Scientist: The target is a DUF2799 domain-containing protein from Vibrionales, and the site spans helices and neighbouring loops. The binder is an antibody Fv.

Target sequence: MKKISYLTVFLLLGCSSVPQTAEEYWFGQGERFGSRGHNIETDALAKMKEKVPFNEAAYLDGYNKGISEYCDPFQAFEKGIRGVRYTGQCDEQKEVVMIKAEWQRGWDAFIGYDFGYK

Starting design: VH: QVQLVQSGAEVKKPGASVKVSCKAFGYSFLFSAIHWVRQAPGQGLEWVGWIIAYNGNTNYAQKFQGRVTMTRDTSISTAYMELSRLRSDDTAVYYCARRTLNYPDRRDFDYWGQGTMVTVSS VL: DIQMTQSPSSVSASVGDRVTIACRASQSIDDNLNWYQQRPGKAPQLLIYAASNLHSGVPSRFSGSGSGTDFTLTINSLQPEDFATYYCQQSDNYPRTFGGGTKLEIK

In silico complex, binder last:
């Protein structure tokens, strides 16, 4: 009778890790920062550059994608009602007129909640 | 130190084109928009448009749509503005100016080039 | 487009004077208003952004105020280097638009 090795089956669960390239890393970080509306140039980048060789093109490609998601006009009301001030962060986006209108509508509602008004 | 350096003065005939350059120094060129603003002799300031350095996206004032093209070369941190079908009323100093893409930084045009005089005459 | 109306078009004043320049927008721009100084033969320079914030290196004798449609640039204790043309500019929308300018001349 052949014995089945339970150790071999158990060890296979941990061996499929693929190293992330600097390009993949920086695209991901750009997208993360852009989609959260973080500044394109932030102090956090300095510490990250010490750990992973900076790929500026990948970071900026990711950031461009992320900021387009952040500046989604269908999410602008939610940003306003949560009390996020509009400071021009979407001014260069195609849908800027709708974004600003919805953001303002959300902001007006936020002010209503803060001041307890009916 | 942040600096924008523009190409030299140009004299053109009506119907020609002109291409003005703006080279950036002392900051992360790709993290900015380059705007173009012109000033006719003895007149005020007129916005022409912008280009986003990292993606090349543009926005032009309606007055210049179809006559202006803005480009950049990221390898030399340089923006360009080309204006075609020149008329005598295009005679002006053309400035490039930086807007940082760092919100909540709310500044427009915190650094300007020295200006490029474009003269359109018969 | 947002029209920017600046007044007066020129002012004569003496060193040490207080000068006030007005700027009006054709619609509310909240506090999205910048002020620039242009000396003869030079590029404009940013003085004030977001209506009231002094740009780095600008002397404290300059101040800005206003919101909505009506804005003011004030220069206290005018100095010889302040004789220039001043422009307001809205940063609320594209196209960016400027006031017609106010030329400040020595009396």
């Amino acid at each position: 009778m052949k014995k089945i090795s339970y150790l071999t089956v158990f060890l296979l669960l941990g061996c499929s890790s693929v190293p992330q390239t600097a390009e993949e890393y920086w695209f991901g970080q750009g997208e993360r920062f852009g989609s959260r509306g973080h500044n394109i140039e932030t102090d956090a980048l300095a510490k990250m550059k010490e750990k992973v060789p900076f790929n500026e093109a990948a970071y900026l490609d990711g950031y461009n994608k992320g900021i387009s998601e952040y500046c989604d006009p269908f999410q602008a009301f939610e940003k306003g009602i949560r009390g996020v001030r509009y400071t021009g962060q979407c001014d260069e986006q195609k849908e800027v007129v709708m974004i600003k209108a919805e953001w303002q509508r959300g902001w007006d509602a936020f002010i209503g909640y803060d001041f307890g008004y009916k | 130190q942040v600096q924008l350096v523009q190409s030299g003065a140009e004299v053109k005939k009506p119907g020609a084109s002109v291409k003005v350059s703006c080279k950036a120094f002392g900051y992360s060129f790709l993290f900015s928009a380059i705007h173009w603003v012109r000033q006719a002799p003895g007149q005020g300031l007129e916005w022409v448009g912008w280009i986003i350095a990292y993606n090349g996206n543009t926005n032009y004032a309606q007055k210049f749509q179809g006559r202006v093209t803005m480009t950049r070369d990221t390898s030399i941190s340089t923006a360009y503005m080309e204006l075609s079908r020149l008329r005598s009323d295009d005679t002006a100093v053309y400035y490039c100016a930086r807007r940082t893409l760092n919100y909540p930084d709310r500044r427009d045009f915190d650094y300007w080039g020295q200006g490029t005089m474009v003269t359109v005459s018969s | 487009d947002i029209q920017m109306t600046q007044s007066p078009s020129s002012v004569s004043a003496s060193v040490g004077d207080r000068v006030t320049i007005a700027c009006r927008a054709s619609q509310s721009i909240d506090d999205n208003l910048n002020w620039y100084q242009q000396r003869p033969g030079k590029a404009p320079q940013l003085l004030i952004y977001a209506a009231s914030n002094l740009h780095s290196g600008v002397p404290s004798r300059f101040s800005g105020s206003g919101s909505g449609t009506d804005f003011t640039l004030t220069i206290n204790s005018l100095q010889p280097e302040d004789f220039a043309t001043y422009y307001c500019q809205q940063s609320d929308n594209y196209p960016r638009t400027f006031g017609g300018g106010t030329k400040l001349e020595i009396k």

Colleague: All structures and outcomes here are computed predictions, untested by experiment. H: and L: mark the binder's heavy and light chains, target residues have no prefix, and numbering is sequential along each chain.

Scientist: The first trial combines H:F31->M, H:Y54->L, H:R99->K and H:P104->I. The two aromatics rest on I40 and L60, the arginine pairs with D91 and E92, and the proline touches T87. What happens?

Colleague: Predicted binding is about unchanged, so the start remains the current lead. The pose shifts: methionine and leucine keep L60 but lose I40, lysine pairs only with E92, and isoleucine meets N39. Individual gains and losses may cancel.

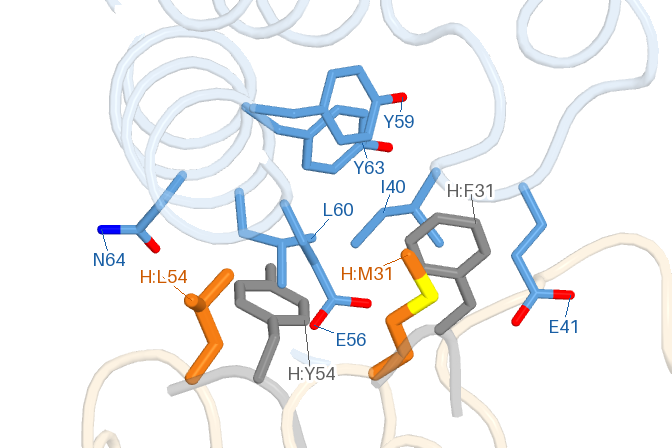
H:F31->M and H:Y54->L near I40, L60 and N64, with old side chains gray, new ones orange and target residues blue. These views use one predicted model apiece and draw its polar contacts as dashes; the text counts only contacts that most of the models share.

Scientist: What about H:Y103->F in CDR-H3? The tyrosine touches Q89, and its backbone hydrogen-bonds to N39.

Colleague: It ranks higher and becomes the current lead. Phenylalanine keeps the backbone bond and lies against H38, N39, G88 and Q89. Without the hydroxyl, the ring may settle more closely onto this loop.

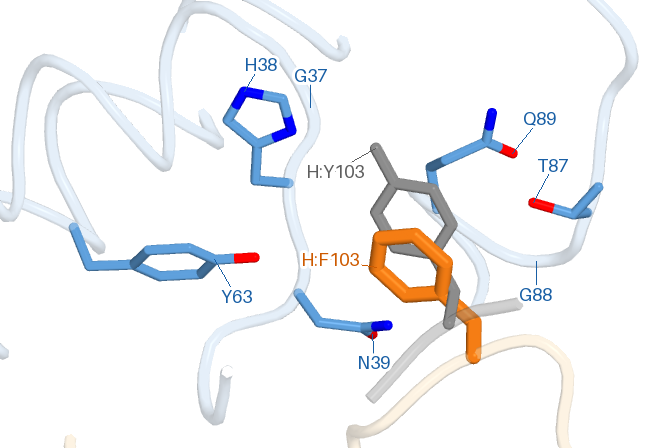
H:Y103->F beside H38, N39, G88 and Q89.

Scientist: And H:F31->H, where the CDR-H1 phenylalanine contacts I40, E41 and L60?

Colleague: The predicted effect is negative. Histidine hydrogen-bonds to E41 but loses L60, suggesting that a polar bond is a poor exchange for hydrophobic contact here.

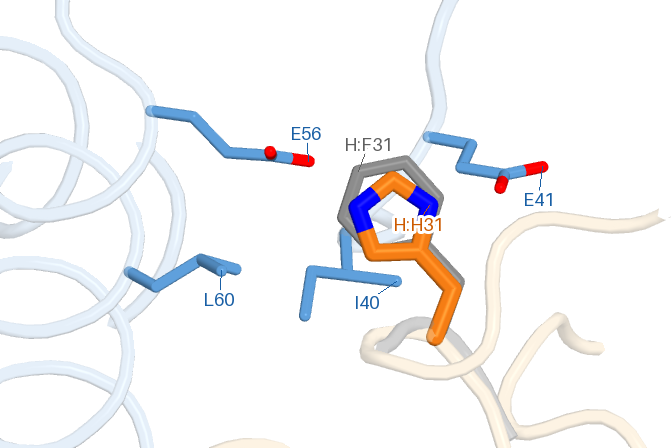
H:F31->H with I40, E41 and L60.

Scientist: H:N102->G removes a CDR-H3 side chain that hydrogen-bonds to both the backbone and side chain of E41. How does it fare?

Colleague: It ranks lower. Glycine only grazes H38, N39 and Y63, and the pose shifts. New backbone bonds form nearby, but apparently cannot replace the hold on E41.

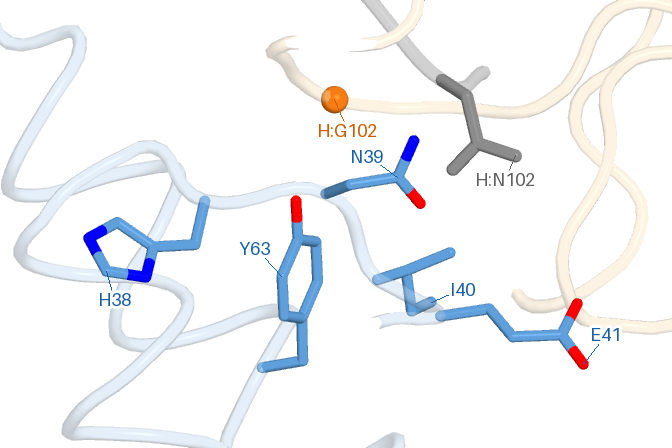
H:N102->G near H38, N39, E41 and Y63.

Scientist: In CDR-L3, L:D92 hydrogen-bonds to K100 through its backbone. What does L:D92->F do?

Colleague: It ranks about level, so the aspartate stays. Phenylalanine makes the same backbone bond, which probably explains the tolerance.

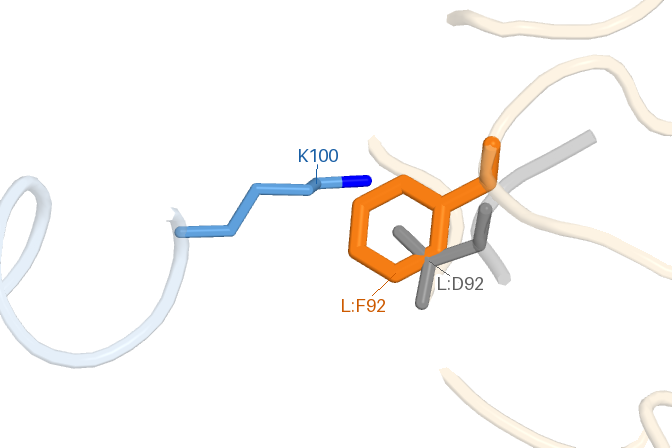
L:D92->F beside K100.

Scientist: Next come H:I52->T, H:Y54->I and H:N57->M in CDR-H2, together with H:F103->L. In order, the old residues touch E92, cover I40, L60 and N64, brush N64, and lie against the loops around N39 and Q89.

Colleague: Predicted binding is greatly reduced. No reliable pose emerges, so contacts cannot explain the drop, and no single edit can be blamed.

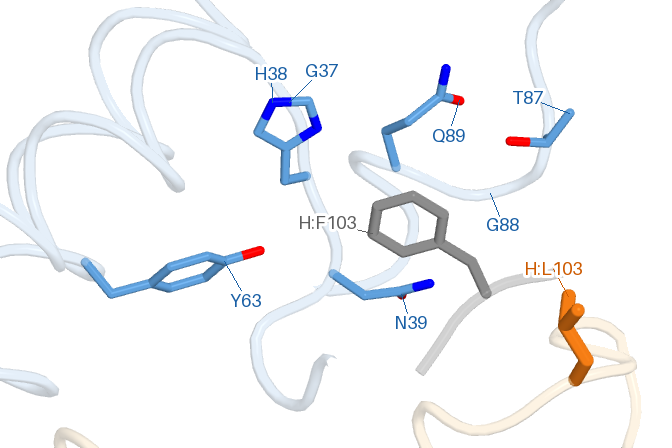
H:F103->L near H38, N39 and Q89, with the variant laid onto the earlier design's pose.

Scientist: How about H:W50->K? This CDR-H2 tryptophan leans on E92.

Colleague: The predicted effect is roughly neutral, and tryptophan stays. Lysine forms a salt bridge with E92, while H:N102 loses its bond to the E41 backbone. The added charge pairing may simply offset what is lost.

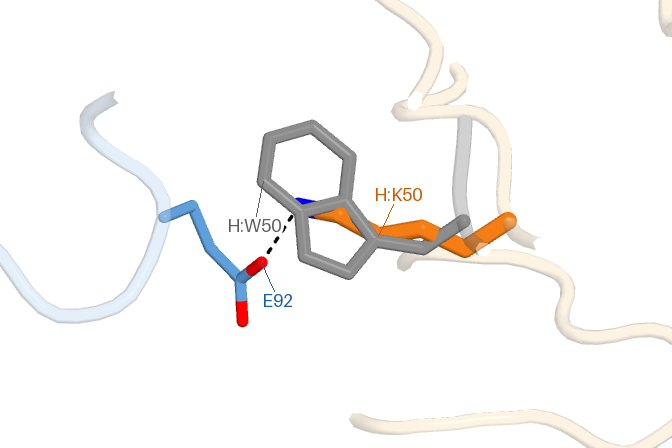
H:W50->K beside E92.

Scientist: H:F103->E replaces the ring that contacts H38, N39, G88 and Q89. What follows?

Colleague: The variant ranks far lower. Glutamate finds no lasting contact, and the pose moves. This surface seems to suit a broad ring better than a charge that is costly to remove from water.

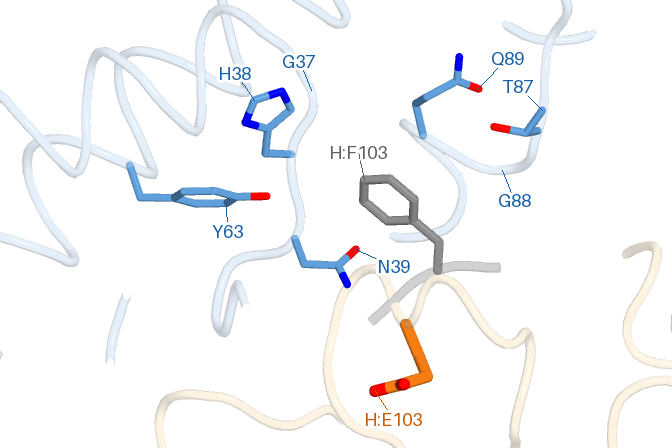
H:F103->E with H38, N39, G88 and Q89.

Scientist: H:A33 in CDR-H1 has no consistent target contact. What about H:A33->R?

Colleague: The predicted effect is strongly negative. The new arginine pairs with E92, but H:R99 loses its salt bridges to D91 and E92. The two arginines probably compete for one acidic patch.

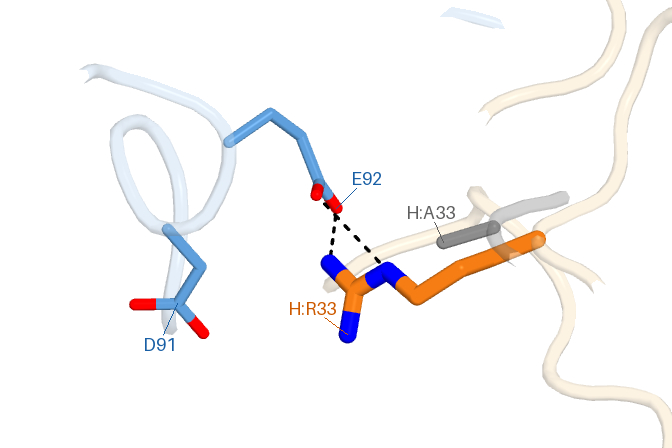
H:A33->R near D91 and E92.

Scientist: And H:F31->M alone, replacing the ring on I40, E41 and L60?

Colleague: Predicted binding is essentially unchanged, so phenylalanine is retained. Methionine keeps all three contacts and reaches Y59. Taken with the histidine result, this suggests that hydrophobic bulk matters more than aromaticity here.

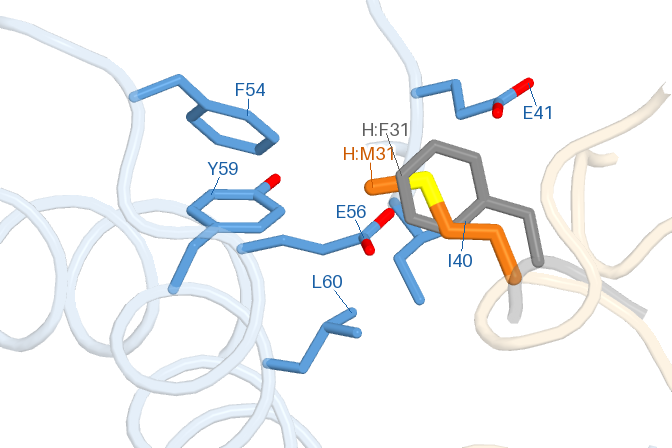
H:F31->M with I40, E41, Y59 and L60.

Scientist: H:R99->N changes the CDR-H3 arginine that pairs with D91 and E92. Where does it rank?

Colleague: Far lower, and the binder cannot be placed with confidence. Asparagine is shorter and neutral, so it probably leaves the acidic patch without a suitable partner.

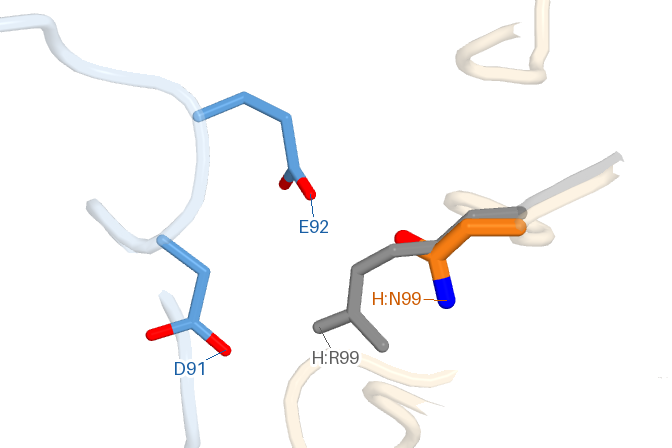
H:R99->N near D91 and E92, with the variant superimposed on the earlier design's pose.

Scientist: In the current lead, H:P104 in CDR-H3 only skims T87. What does H:P104->T bring?

Colleague: Predicted binding is improved, making this the current lead. Threonine sits against N39 and hydrogen-bonds to it through both backbone and side chain. Proline has neither a backbone NH nor a hydroxyl, which may explain the gain. Elsewhere, H:Y54 gains a bond to N64, while H:R99 loses its bridge to D91 and H:N102 its bond to the E41 side chain.

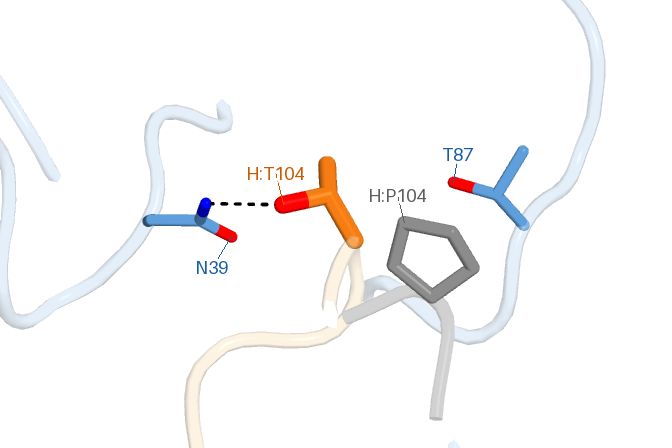
H:P104->T with N39 and T87.

Scientist: H:Y54 now contacts I40 and L60 and hydrogen-bonds to N64. How does H:Y54->G compare?

Colleague: It is far inferior by the score. Glycine keeps only a faint contact with L60, probably leaving the hydrophobic patch poorly covered.

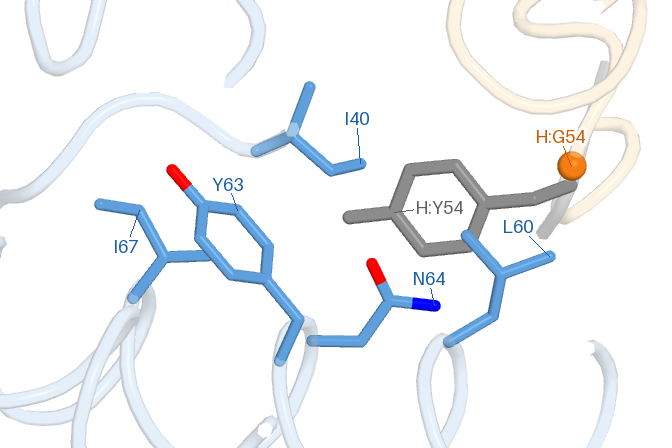
H:Y54->G near I40, L60 and N64.

Scientist: What about H:L101->T, where the CDR-H3 leucine touches I40 and E92?

Colleague: Predicted binding is reduced. Threonine keeps E92 but loses I40, and neighbouring H:N102 loses its bond to the E41 backbone. Leucine's longer nonpolar reach seems useful.

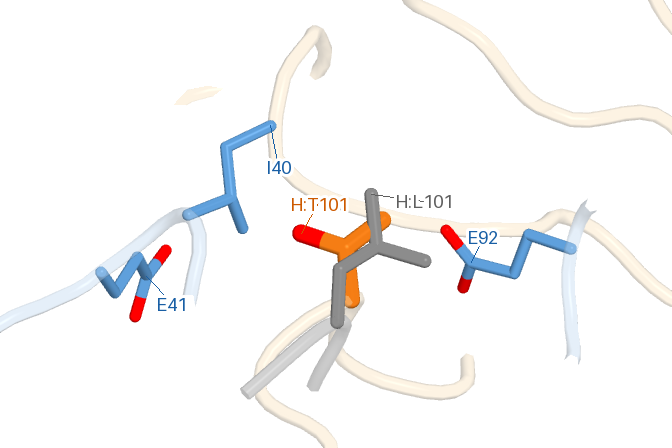
H:L101->T with I40, E41 and E92.

Scientist: And H:Y54->I by itself, at the tyrosine on I40, L60 and N64?

Colleague: It ranks much lower, with no dependable pose to explain why. Leucine is tolerated here in the first trial, albeit alongside other edits, so isoleucine's branching near the backbone may be the difficulty.

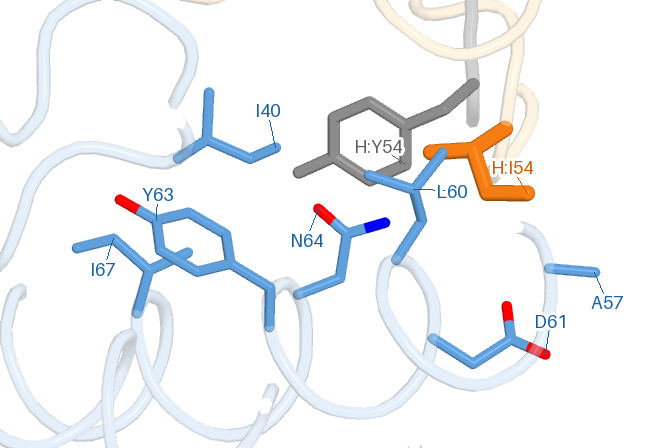
H:Y54->I near I40, L60 and N64, with the variant overlaid on the earlier design's pose.

Scientist: Another trial combines H:I52->V, H:N57->D, H:R99->K and H:F103->Y. In the current lead, the isoleucine touches E92, the asparagine has no stable partner, the arginine just brushes E92, and the phenylalanine covers G37, H38, N39, G88 and Q89. What is the result?

Colleague: The combination is superior by the score and becomes the current lead. Valine keeps the E92 contact, aspartate forms a salt bridge with K94, and lysine forms one with E92. Tyrosine hydrogen-bonds to the G37 backbone while keeping most of the ring contacts. Better charge matching may help, but no edit is isolated. Since phenylalanine outranks tyrosine earlier, the hydroxyl may either suit its new surroundings or be carried by the other edits.

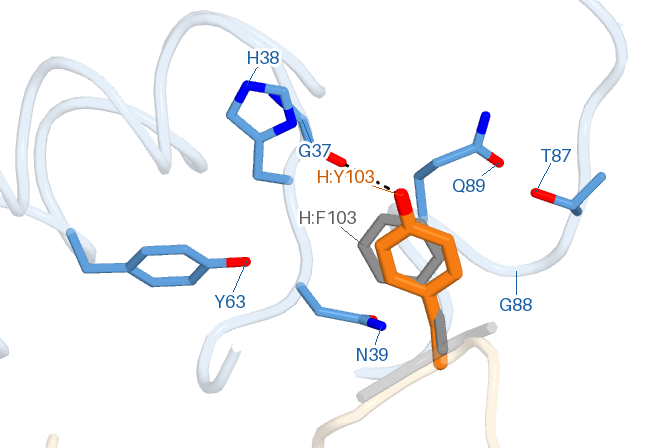
H:F103->Y beside G37, H38, N39 and Q89.

Scientist: Which design is best overall?

Colleague: That one, which ranks far higher than the start. It carries H:I52->V, H:N57->D, H:R99->K and H:P104->T, with H:Y103 back as it began.

Its sequence is: VH: QVQLVQSGAEVKKPGASVKVSCKAFGYSFLFSAIHWVRQAPGQGLEWVGWIVAYNGDTNYAQKFQGRVTMTRDTSISTAYMELSRLRSDDTAVYYCARKTLNYTDRRDFDYWGQGTMVTVSS VL: DIQMTQSPSSVSASVGDRVTIACRASQSIDDNLNWYQQRPGKAPQLLIYAASNLHSGVPSRFSGSGSGTDFTLTINSLQPEDFATYYCQQSDNYPRTFGGGTKLEIK

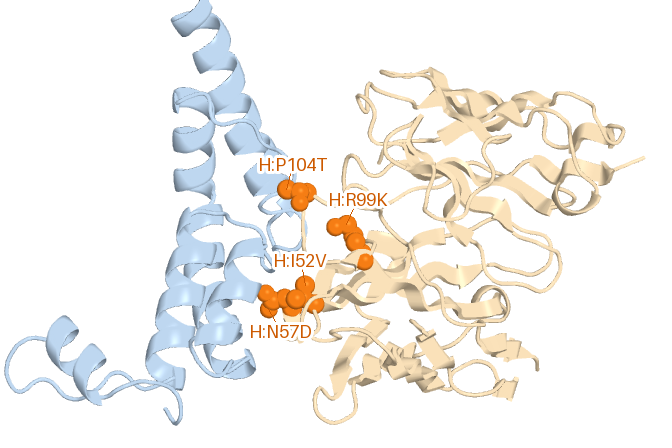
The whole final complex, with the target pale blue, the binder pale orange and side chains that differ from the start as orange spheres.

Scientist: So what does this target want from a binder?

Colleague: The predictions favor hydrophobic cover over I40 and L60, supplied by H:L30, phenylalanine or methionine at H:31, tyrosine at H:54 and leucine at H:101. Along the loop from G37 to E41, they favor an aromatic ring at H:103 between two hydrogen-bonding residues, H:N102 and H:T104. They also favor a long positive side chain at H:99 facing E92, and the best design pairs H:D57 with K94. The light chain adds bonds from the L:D92 backbone to K100 and from L:Y94 to E92.

The predictions argue against glycine or isoleucine at H:54, histidine at H:31, threonine at H:101, glycine at H:102 and glutamate at H:103. Near the acidic patch, they disfavor asparagine at H:99 and an extra arginine at H:33, whose new salt bridge comes at the expense of existing ones.